# Substitutions in a nanobody against a bacterial GNAT acetyltransferase

The target is a bacterial protein of the GNAT acetyltransferase family.

Target sequence: MALIEAGTPVGILAHAEGRTVGWCSVAPRETYRKLSRQQDDTEAGIWSIVCFYVPKASRGSGLASALLDAAIDHAFANGARTIEAYPVDKASPSYRFMGFRNMFVARGFHEIGMAGSRRHVMRLER

Starting nanobody, numbered sequentially rather than by an antibody scheme: QVQLVESGGGLVQAEGSLRLSCLVSGDILSLLPMGWYRQAPGKQREFVARIGLYGYASYADSVRGRFTISKDNSKKTLYLQMGSLQPEDTAVYYCRLLTDEEYWGQGTQVTVSS

Predicted structure:
């Protein structure tokens, strides 16, 4: 089983045998402002989950789920009141690194809209 | 294998309280996030609450402030403390391990009368 821990400034890392084998990017939403063109940042405490890396060899092992759950807890532990994510449908040909919508629905994220044609904008409140 | 058994449901008056339990048998309870879900007659199963690896909880808007999720790793038990119950909370309540596979308990009925 890979070791999951908070790593570099903006993410959660999974380690096995001293090597990073997976990761998830999570940080305050303003960290990712270039991904959003909204200037409204009056709502404090919003964190974004924006990227997963899970190697093909780890598919089906539960690693993506573990990374997501660690990212949620990390954000809440650091003052997030709301977590925002931008997953796609499983069949999407692009943005698959954002994660798949069904993973987020299972954790209570609700959809608030779309970012472009493929990314669902979804939120989980504390 | 892991088994989930919900209990603690019943009939309760509006504004009343119930505490649901989910007993988990198996070896990995403390490492897995868990959640509560519910299904009212004629409706889809909906999210109620989750608790993560480090004990951080989140809730559906409809129950925030009224329900509290917790777990006791030593007893291998997930709890849902439900307060200020309303007739709209009437449903079968399920616990679930939050893994890639959908693995559910059998459910416990909660009925809130006005």
């Amino acid at each position: 089983m890979a070791l999951i821990e908070a790593g570099t400034p903006v993410g959660i890392l999974a380690h096995a045998e001293g090597r990073t084998v997976g990761w998830c990017s999570v940080a305050p939403r303003e960290t990712y402002r270039k991904l959003s063109r909204q200037q409204d940042d009056t709502e404090a405490g919003i964190w974004s989950i924006v990227c997963f890396y899970v190697p093909k060899a780890s598919r089906g092992s539960g690693l993506a789920s573990a990374l997501l759950d660690a990212a949620i807890d990390h954000a809440f532990a650091n003052g997030a009141r709301t977590i925002e994510a931008y997953p796609v449908d499983k069949a999407s040909p692009s943005y698959r690194f954002m994660g798949f919508r069904n993973m987020f629905v299972a954790r209570g994220f609700h959809e608030i809209g779309m970012a472009g044609s493929r990314r669902h904008v979804m939120r989980l409140e504390r | 294998q892991v088994q989930l058994v919900e209990s603690g449901g019943g009939l309760v008056q509006a504004e009343g309280s119930l505490r649901l339990s989910c007993l988990v048998s198996g070896d990995i309870l403390s490492l897995l996030p868990m959640g509560w879900y519910r299904q009212a007659p004629g409706k889809q199963r909906e999210f109620v609450a989750r608790i993560g690896l480090y004990g951080y909880a989140s809730y559906a808007d409809s129950v925030r402030g009224r329900f509290t999720i917790s777990k006791d790793n030593s007893k291998k038990t997930l709890y849902l403390q439900m307060g200020s119950l309303q007739p709209e909370d009437t449903a079968v309540y399920y616990c679930r391990l939050l893994t890639d596979e959908e693995y559910w308990g059998q459910g416990t009925q909660v009925t809130v009368s006005s």

All structures and binding outcomes here are computed, and none has been measured.

## 1. Leu53 to Pro

Q: How does the Leu53 to Pro mutant, altered in CDR2, fare compared with the starting design?

A: It is predicted to fare better and becomes the current lead. The backbone of Leu53 hydrogen-bonds to target Asp73. Pro53 instead rests against target Asp69, and the binder's Gly55 takes over the backbone bond. Binder Tyr54 gains contact with target Ala70, while binder Ser58 loses target Arg126. Proline's rigid ring may settle the loop against this helix.

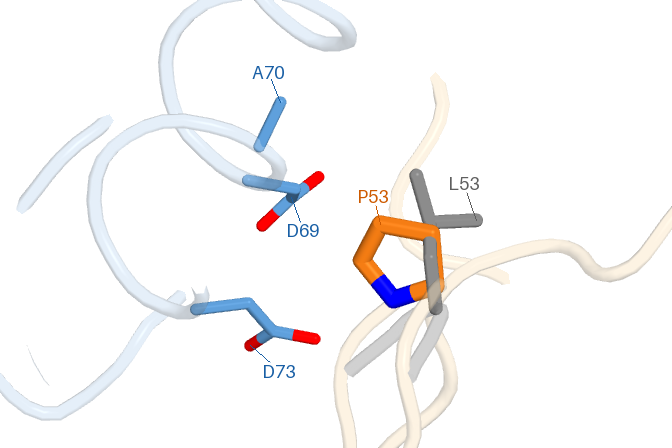
Leu53 to Pro, with the old side chain gray, the new one orange, and target Asp69, Ala70 and Asp73 blue. In every panel, a dashed line is a polar contact in that particular model; some don't hold up in repeat predictions, and the text doesn't count them.

## 2. Ser58 to Tyr

Q: Following Ser58 to Tyr in CDR2, how does the binder compare with the current lead?

A: It is predicted to bind far worse. Ser58 fits against target Phe76 and Leu124, whereas the mutant cannot be placed reliably on the target. An aromatic ring may be too large for this spot.

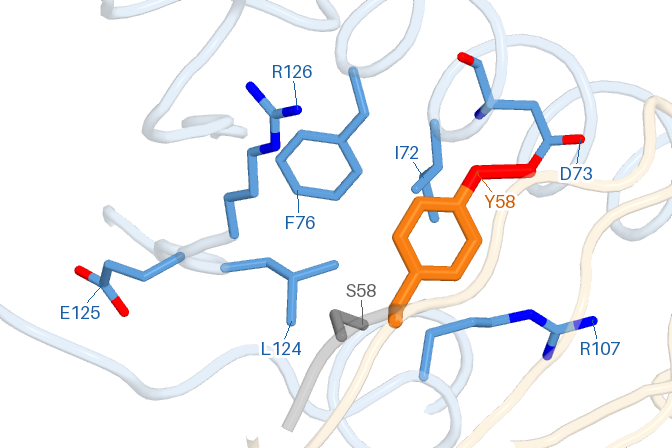
Ser58 to Tyr, with target residues including Phe76, Leu124 and Arg126.

## 3. Asp100 to Thr

Q: Tighter or looser binding after Asp100 to Thr in CDR3?

A: Looser, by prediction. Asp100 hydrogen-bonds to target Ser65 and the backbone of target Gly62, while threonine keeps no stable contact. Its hydroxyl probably cannot match the reach and geometry of the carboxylate.

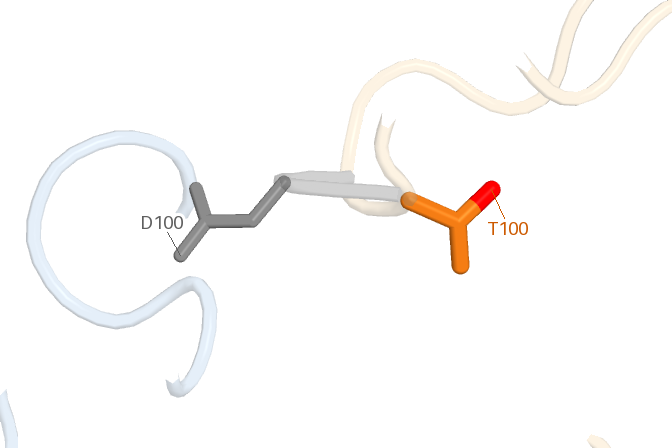
Asp100 to Thr, with the old binder laid onto the new pose and no target residue near enough to draw.

## 4. Pro53 to His

Q: Is affinity lower or higher after Pro53 to His in CDR2?

A: Predicted affinity is much lower. His53 trades proline's packing against target Asp69 for a backbone bond to Asp73, as leucine has. Binder Gly55 loses its own bond to that aspartate, and binder Tyr54 leaves target Ala70. The loop appears to revert to its starting arrangement.

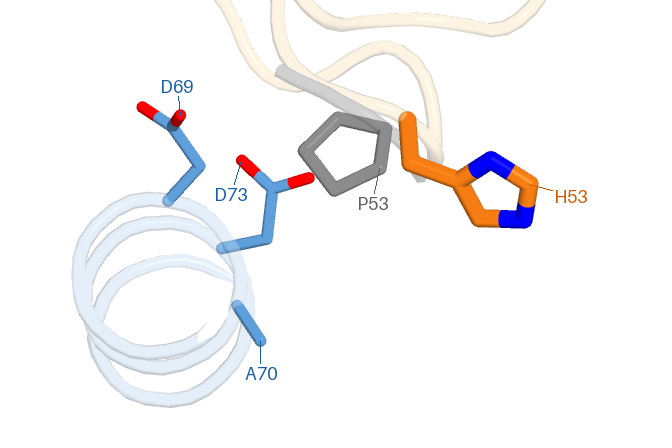
Pro53 to His beside target Asp69, Ala70 and Asp73.

## 5. Tyr56 to Asn

Q: Does Tyr56 to Asn in CDR2 enhance binding?

A: No, it sharply reduces predicted binding. Tyr56 lies across target Asp73, Phe76, Ala77 and Arg126, and no convincing complex emerges without it. A short, polar amide probably cannot cover the surface that the ring does.

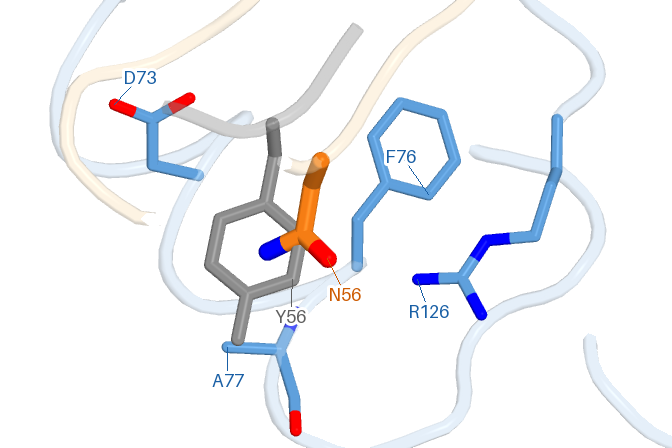
Tyr56 to Asn with target Asp73, Phe76, Ala77 and Arg126.

## 6. Pro53 to Ser

Q: If Pro53 to Ser were adopted, would it be worth keeping?

A: No, predicted binding declines. Ser53 gives up the packing against target Asp69 and bonds to Asp73 through its backbone. The binder also loses the Gly55 hydrogen bond, Tyr54's contact with target Ala70, and Arg50's salt bridge to target Asp69. A more flexible residue may hold the loop less well.

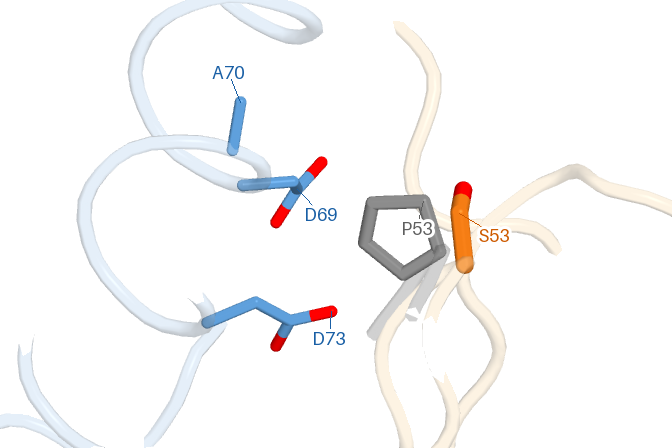
Pro53 to Ser near target Asp69, Ala70 and Asp73.

## 7. Pro33 to Lys

Q: How does the CDR1 mutant Pro33 to Lys fare against the target?

A: It is predicted to fare far worse than the current lead, with no dependable placement. Pro33 sits against target Asp69. Although a positive charge would complement that acid, there may be no room for lysine's long side chain.

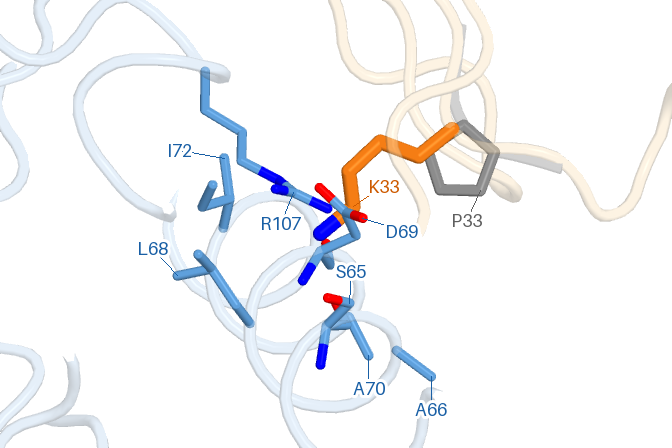
Pro33 to Lys laid onto the earlier design's pose, with target residues including Ser65, Asp69 and Ile72.

## 8. Asp100 to Pro

Q: Following Asp100 to Pro, how does the binder compare with the current lead?

A: It is expected to bind far worse, and its position on the target becomes uncertain. Proline's side chain cannot reproduce aspartate's hydrogen bonds to target Gly62 and Ser65. It may also distort CDR3, which could explain a steeper drop than with threonine.

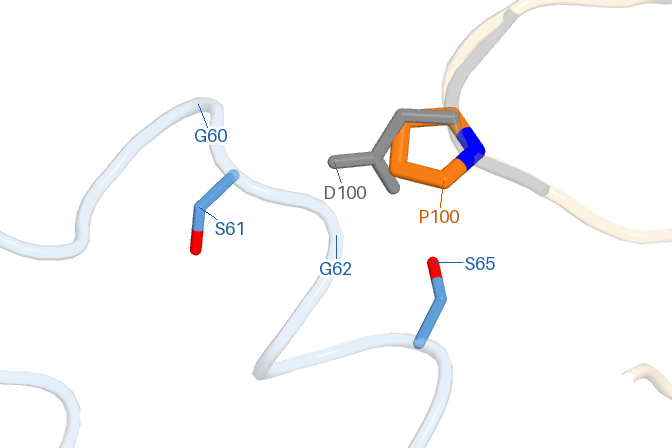
Pro in place of Asp100, laid onto the earlier design's pose, with target Gly60, Ser61, Gly62 and Ser65.

## 9. Tyr56 to Lys

Q: Tighter or looser binding after Tyr56 to Lys?

A: Much looser in the prediction, which finds no clear binding arrangement. Lysine could in principle pair with target Asp73, but it lacks the flat face that tyrosine presents to target Phe76 and Ala77. Together with the asparagine mutant, this suggests that broad packing matters here.

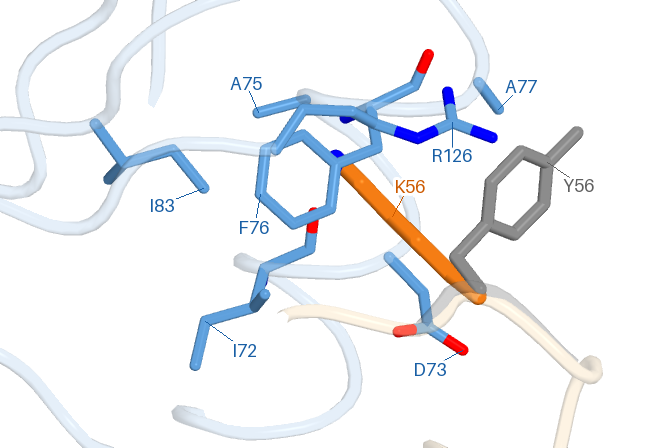
Tyr56 to Lys on the earlier design's pose, with target residues including Asp73, Phe76, Ala77 and Arg126.

## 10. Arg96 to Gln

Q: Is affinity lower or higher after Arg96 to Gln in CDR3?

A: Computed affinity is far lower, and the mutant has no trustworthy bound structure. Arg96 only grazes target Ala106, so direct contacts do not explain the loss. It may support the shape of CDR3 or supply useful charge.

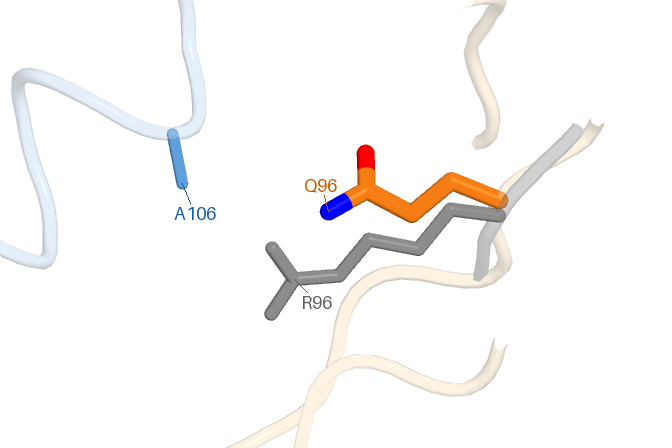
Arg96 to Gln on the earlier design's pose, beside target Ala106.

## 11. Pro53 to Arg

Q: Does the Pro53 to Arg substitution enhance binding?

A: No, it reduces predicted binding. Despite its charge, Arg53 only bonds to target Asp73 through its backbone. Target Asp69 loses both the proline contact and the salt bridge from binder Arg50. The binder's Gly55 bond and Tyr54's contact with target Ala70 disappear again, suggesting that loop shape outweighs charge here.

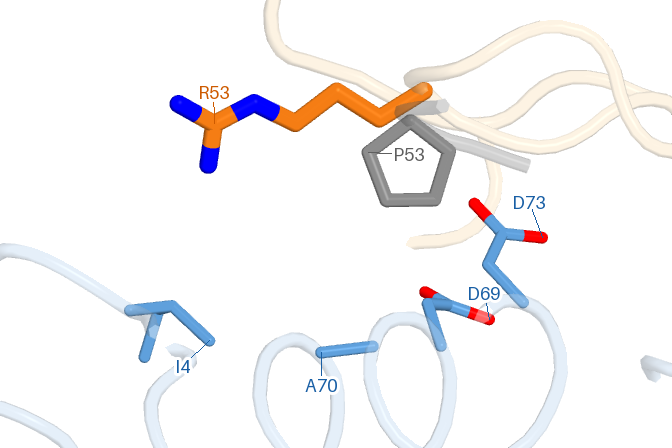
Pro53 to Arg with target Ile4, Asp69, Ala70 and Asp73.

## 12. Arg50 to Trp

Q: Would Arg50 to Trp in CDR2 be worth keeping?

A: No, predicted binding falls steeply, leaving no credible complex. Arg50 forms salt bridges with target Asp69 and Asp73 and lies against target Ile72 and Arg107. Tryptophan cannot pair with the acids in this way, and its rigid bulk may also crowd the site.

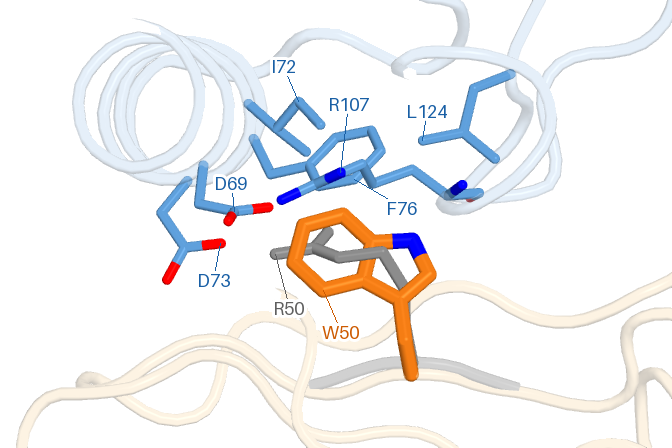
Arg50 to Trp on the earlier design's pose, with target residues including Asp69, Ile72, Asp73 and Arg107.

## 13. Pro53 to Ala

Q: How does the Pro53 to Ala mutant fare compared with the current lead?

A: It is predicted to fare worse. Ala53 swaps contact with target Asp69 for the backbone bond to Asp73, while binder Gly55 loses its bond and binder Tyr54 leaves target Ala70. Every alternative tried here has a backbone NH, which proline lacks. That difference may decide how the loop meets the helix, though it does not explain histidine's larger penalty.

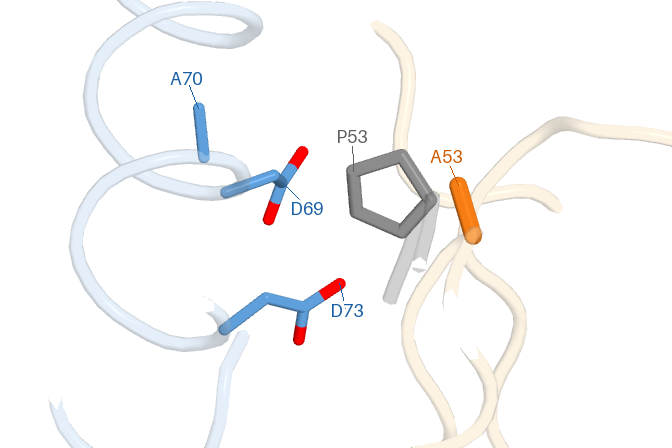
Pro53 to Ala next to target Asp69, Ala70 and Asp73.

## 14. Tyr54 to Arg

Q: Following Tyr54 to Arg in CDR2, how does binding compare?

A: It is predicted to be comparable, so the current lead keeps tyrosine. Arg54 retains the packing and backbone bond with target Asp73, but loses contact with target Ala70 and a hydrogen bond to the backbone of target Ile4. Binder Pro53 gains contact with target Asp73. The lost interactions seem either minor or compensated.

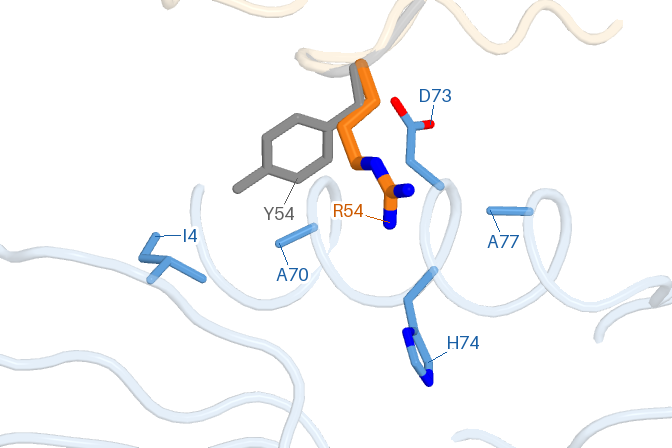
Tyr54 to Arg with target residues including Ile4, Ala70 and Asp73.

## 15. Tyr59 to Asp

Q: Tighter or looser binding after Tyr59 to Asp in CDR2?

A: Looser, as modelled. Either residue only brushes target Glu125, but in the mutant, binder Gly55 loses its bond to target Asp73 and binder Tyr56 parts from target Arg126. Tyr59 may support the loop indirectly, and an added acid near that glutamate could also be unfavorable.

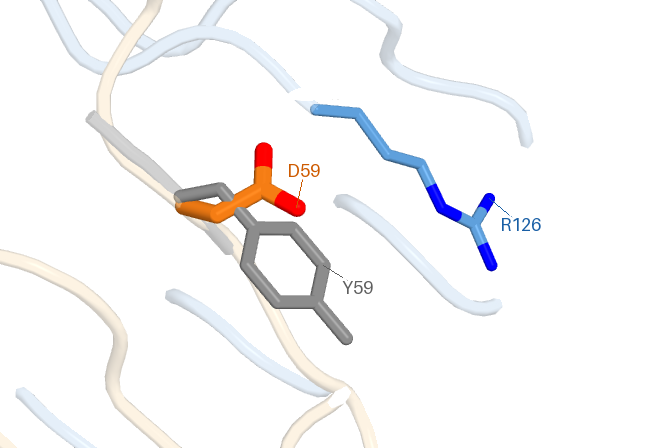
Tyr59 to Asp with target Arg126.

## 16. Pro33 to Ile

Q: Is affinity lower or higher after Pro33 to Ile?

A: It is predicted to be far lower. Compact proline fits against target Asp69, whereas the isoleucine mutant finds no reliable fit. As with lysine, excess bulk is a plausible cause.

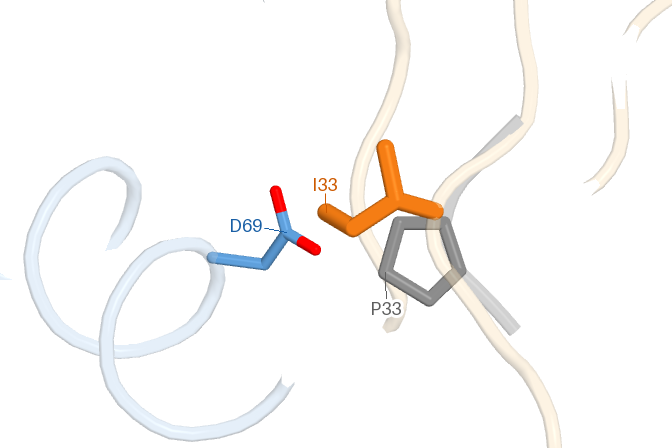
Pro33 to Ile on the earlier design's pose, beside target Asp69.

## 17. Pro33 to Ala

Q: Does the Pro33 to Ala substitution enhance binding?

A: Yes, it enhances predicted binding, and Ala33 joins Pro53 in the current lead. Alanine touches target Asp69 just as proline does, so the contacts do not explain the gain. Given the lysine and isoleucine results, a small side chain may simply fit more easily.

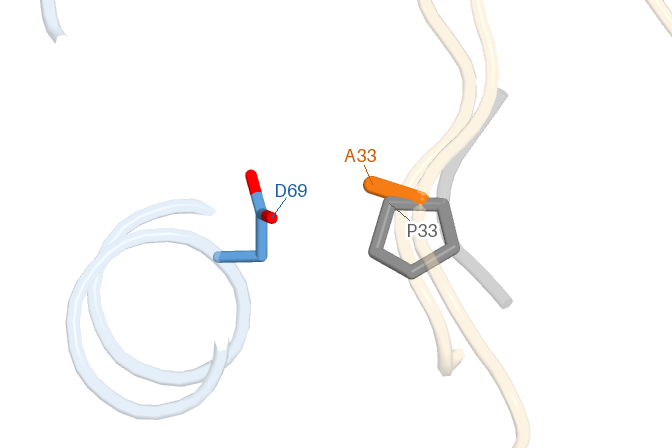
Pro33 to Ala beside target Asp69.

## 18. Thr99 to Gly

Q: Would Thr99 to Gly in CDR3 be worth keeping?

A: Not especially; predicted binding barely changes, and threonine stays. Both residues make only glancing contact with target Ser65, so this side chain probably contributes little.

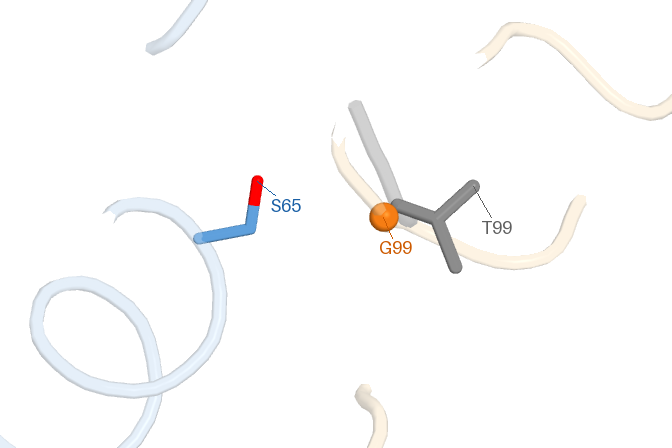
Thr99 to Gly near target Ser65.

## What the predictions favor

The best design carries Leu53 to Pro and Pro33 to Ala. It is predicted to bind far better than the starting nanobody, with moderate confidence in the modelled interface.

Final sequence: QVQLVESGGGLVQAEGSLRLSCLVSGDILSLLAMGWYRQAPGKQREFVARIGPYGYASYADSVRGRFTISKDNSKKTLYLQMGSLQPEDTAVYYCRLLTDEEYWGQGTQVTVSS

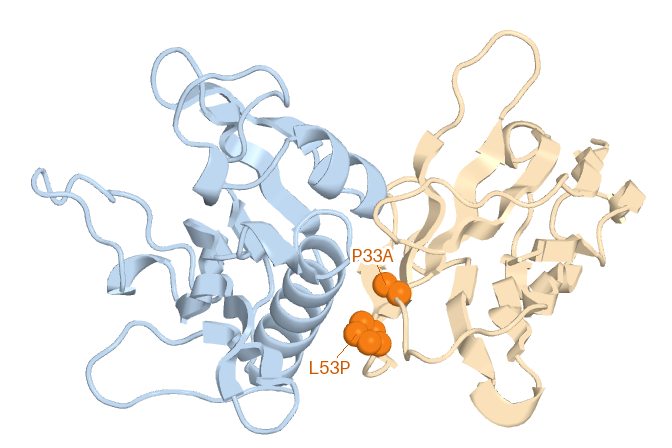
The final complex, with the target pale blue, the binder pale orange, and the substituted Ala33 and Pro53 side chains as orange spheres.

The predictions favor a binder that fits closely against the target helix bearing Asp69, Asp73 and Phe76. CDR2 carries much of this interface: positively charged Arg50 pairs with the acids, aromatic Tyr56 covers the patch around target Phe76, and small Ser58 fits beside it. Proline is preferred at binder position 53, apparently because it lets the Gly55 backbone reach target Asp73. In CDR1, alanine is the best residue tried at position 33.

In CDR3, the predictions favor Asp100 for its hydrogen bonds to target Gly62 and Ser65. Binder Tyr37, Phe47 and Leu98 meet the target's Ala106 to Gly108 stretch, and binder Arg64 bonds to the backbone of target Glu125 and Arg126, although no mutant tests these positions.

The substitutions to avoid are those that add bulk at binder position 33 or 58, or replace Arg50, Pro53, Tyr56 or Asp100. Positions 54 and 99 tolerate the substitutions tried, but sparse contact does not guarantee such freedom: the predictions also favor keeping Tyr59 and Arg96, which scarcely reach the target.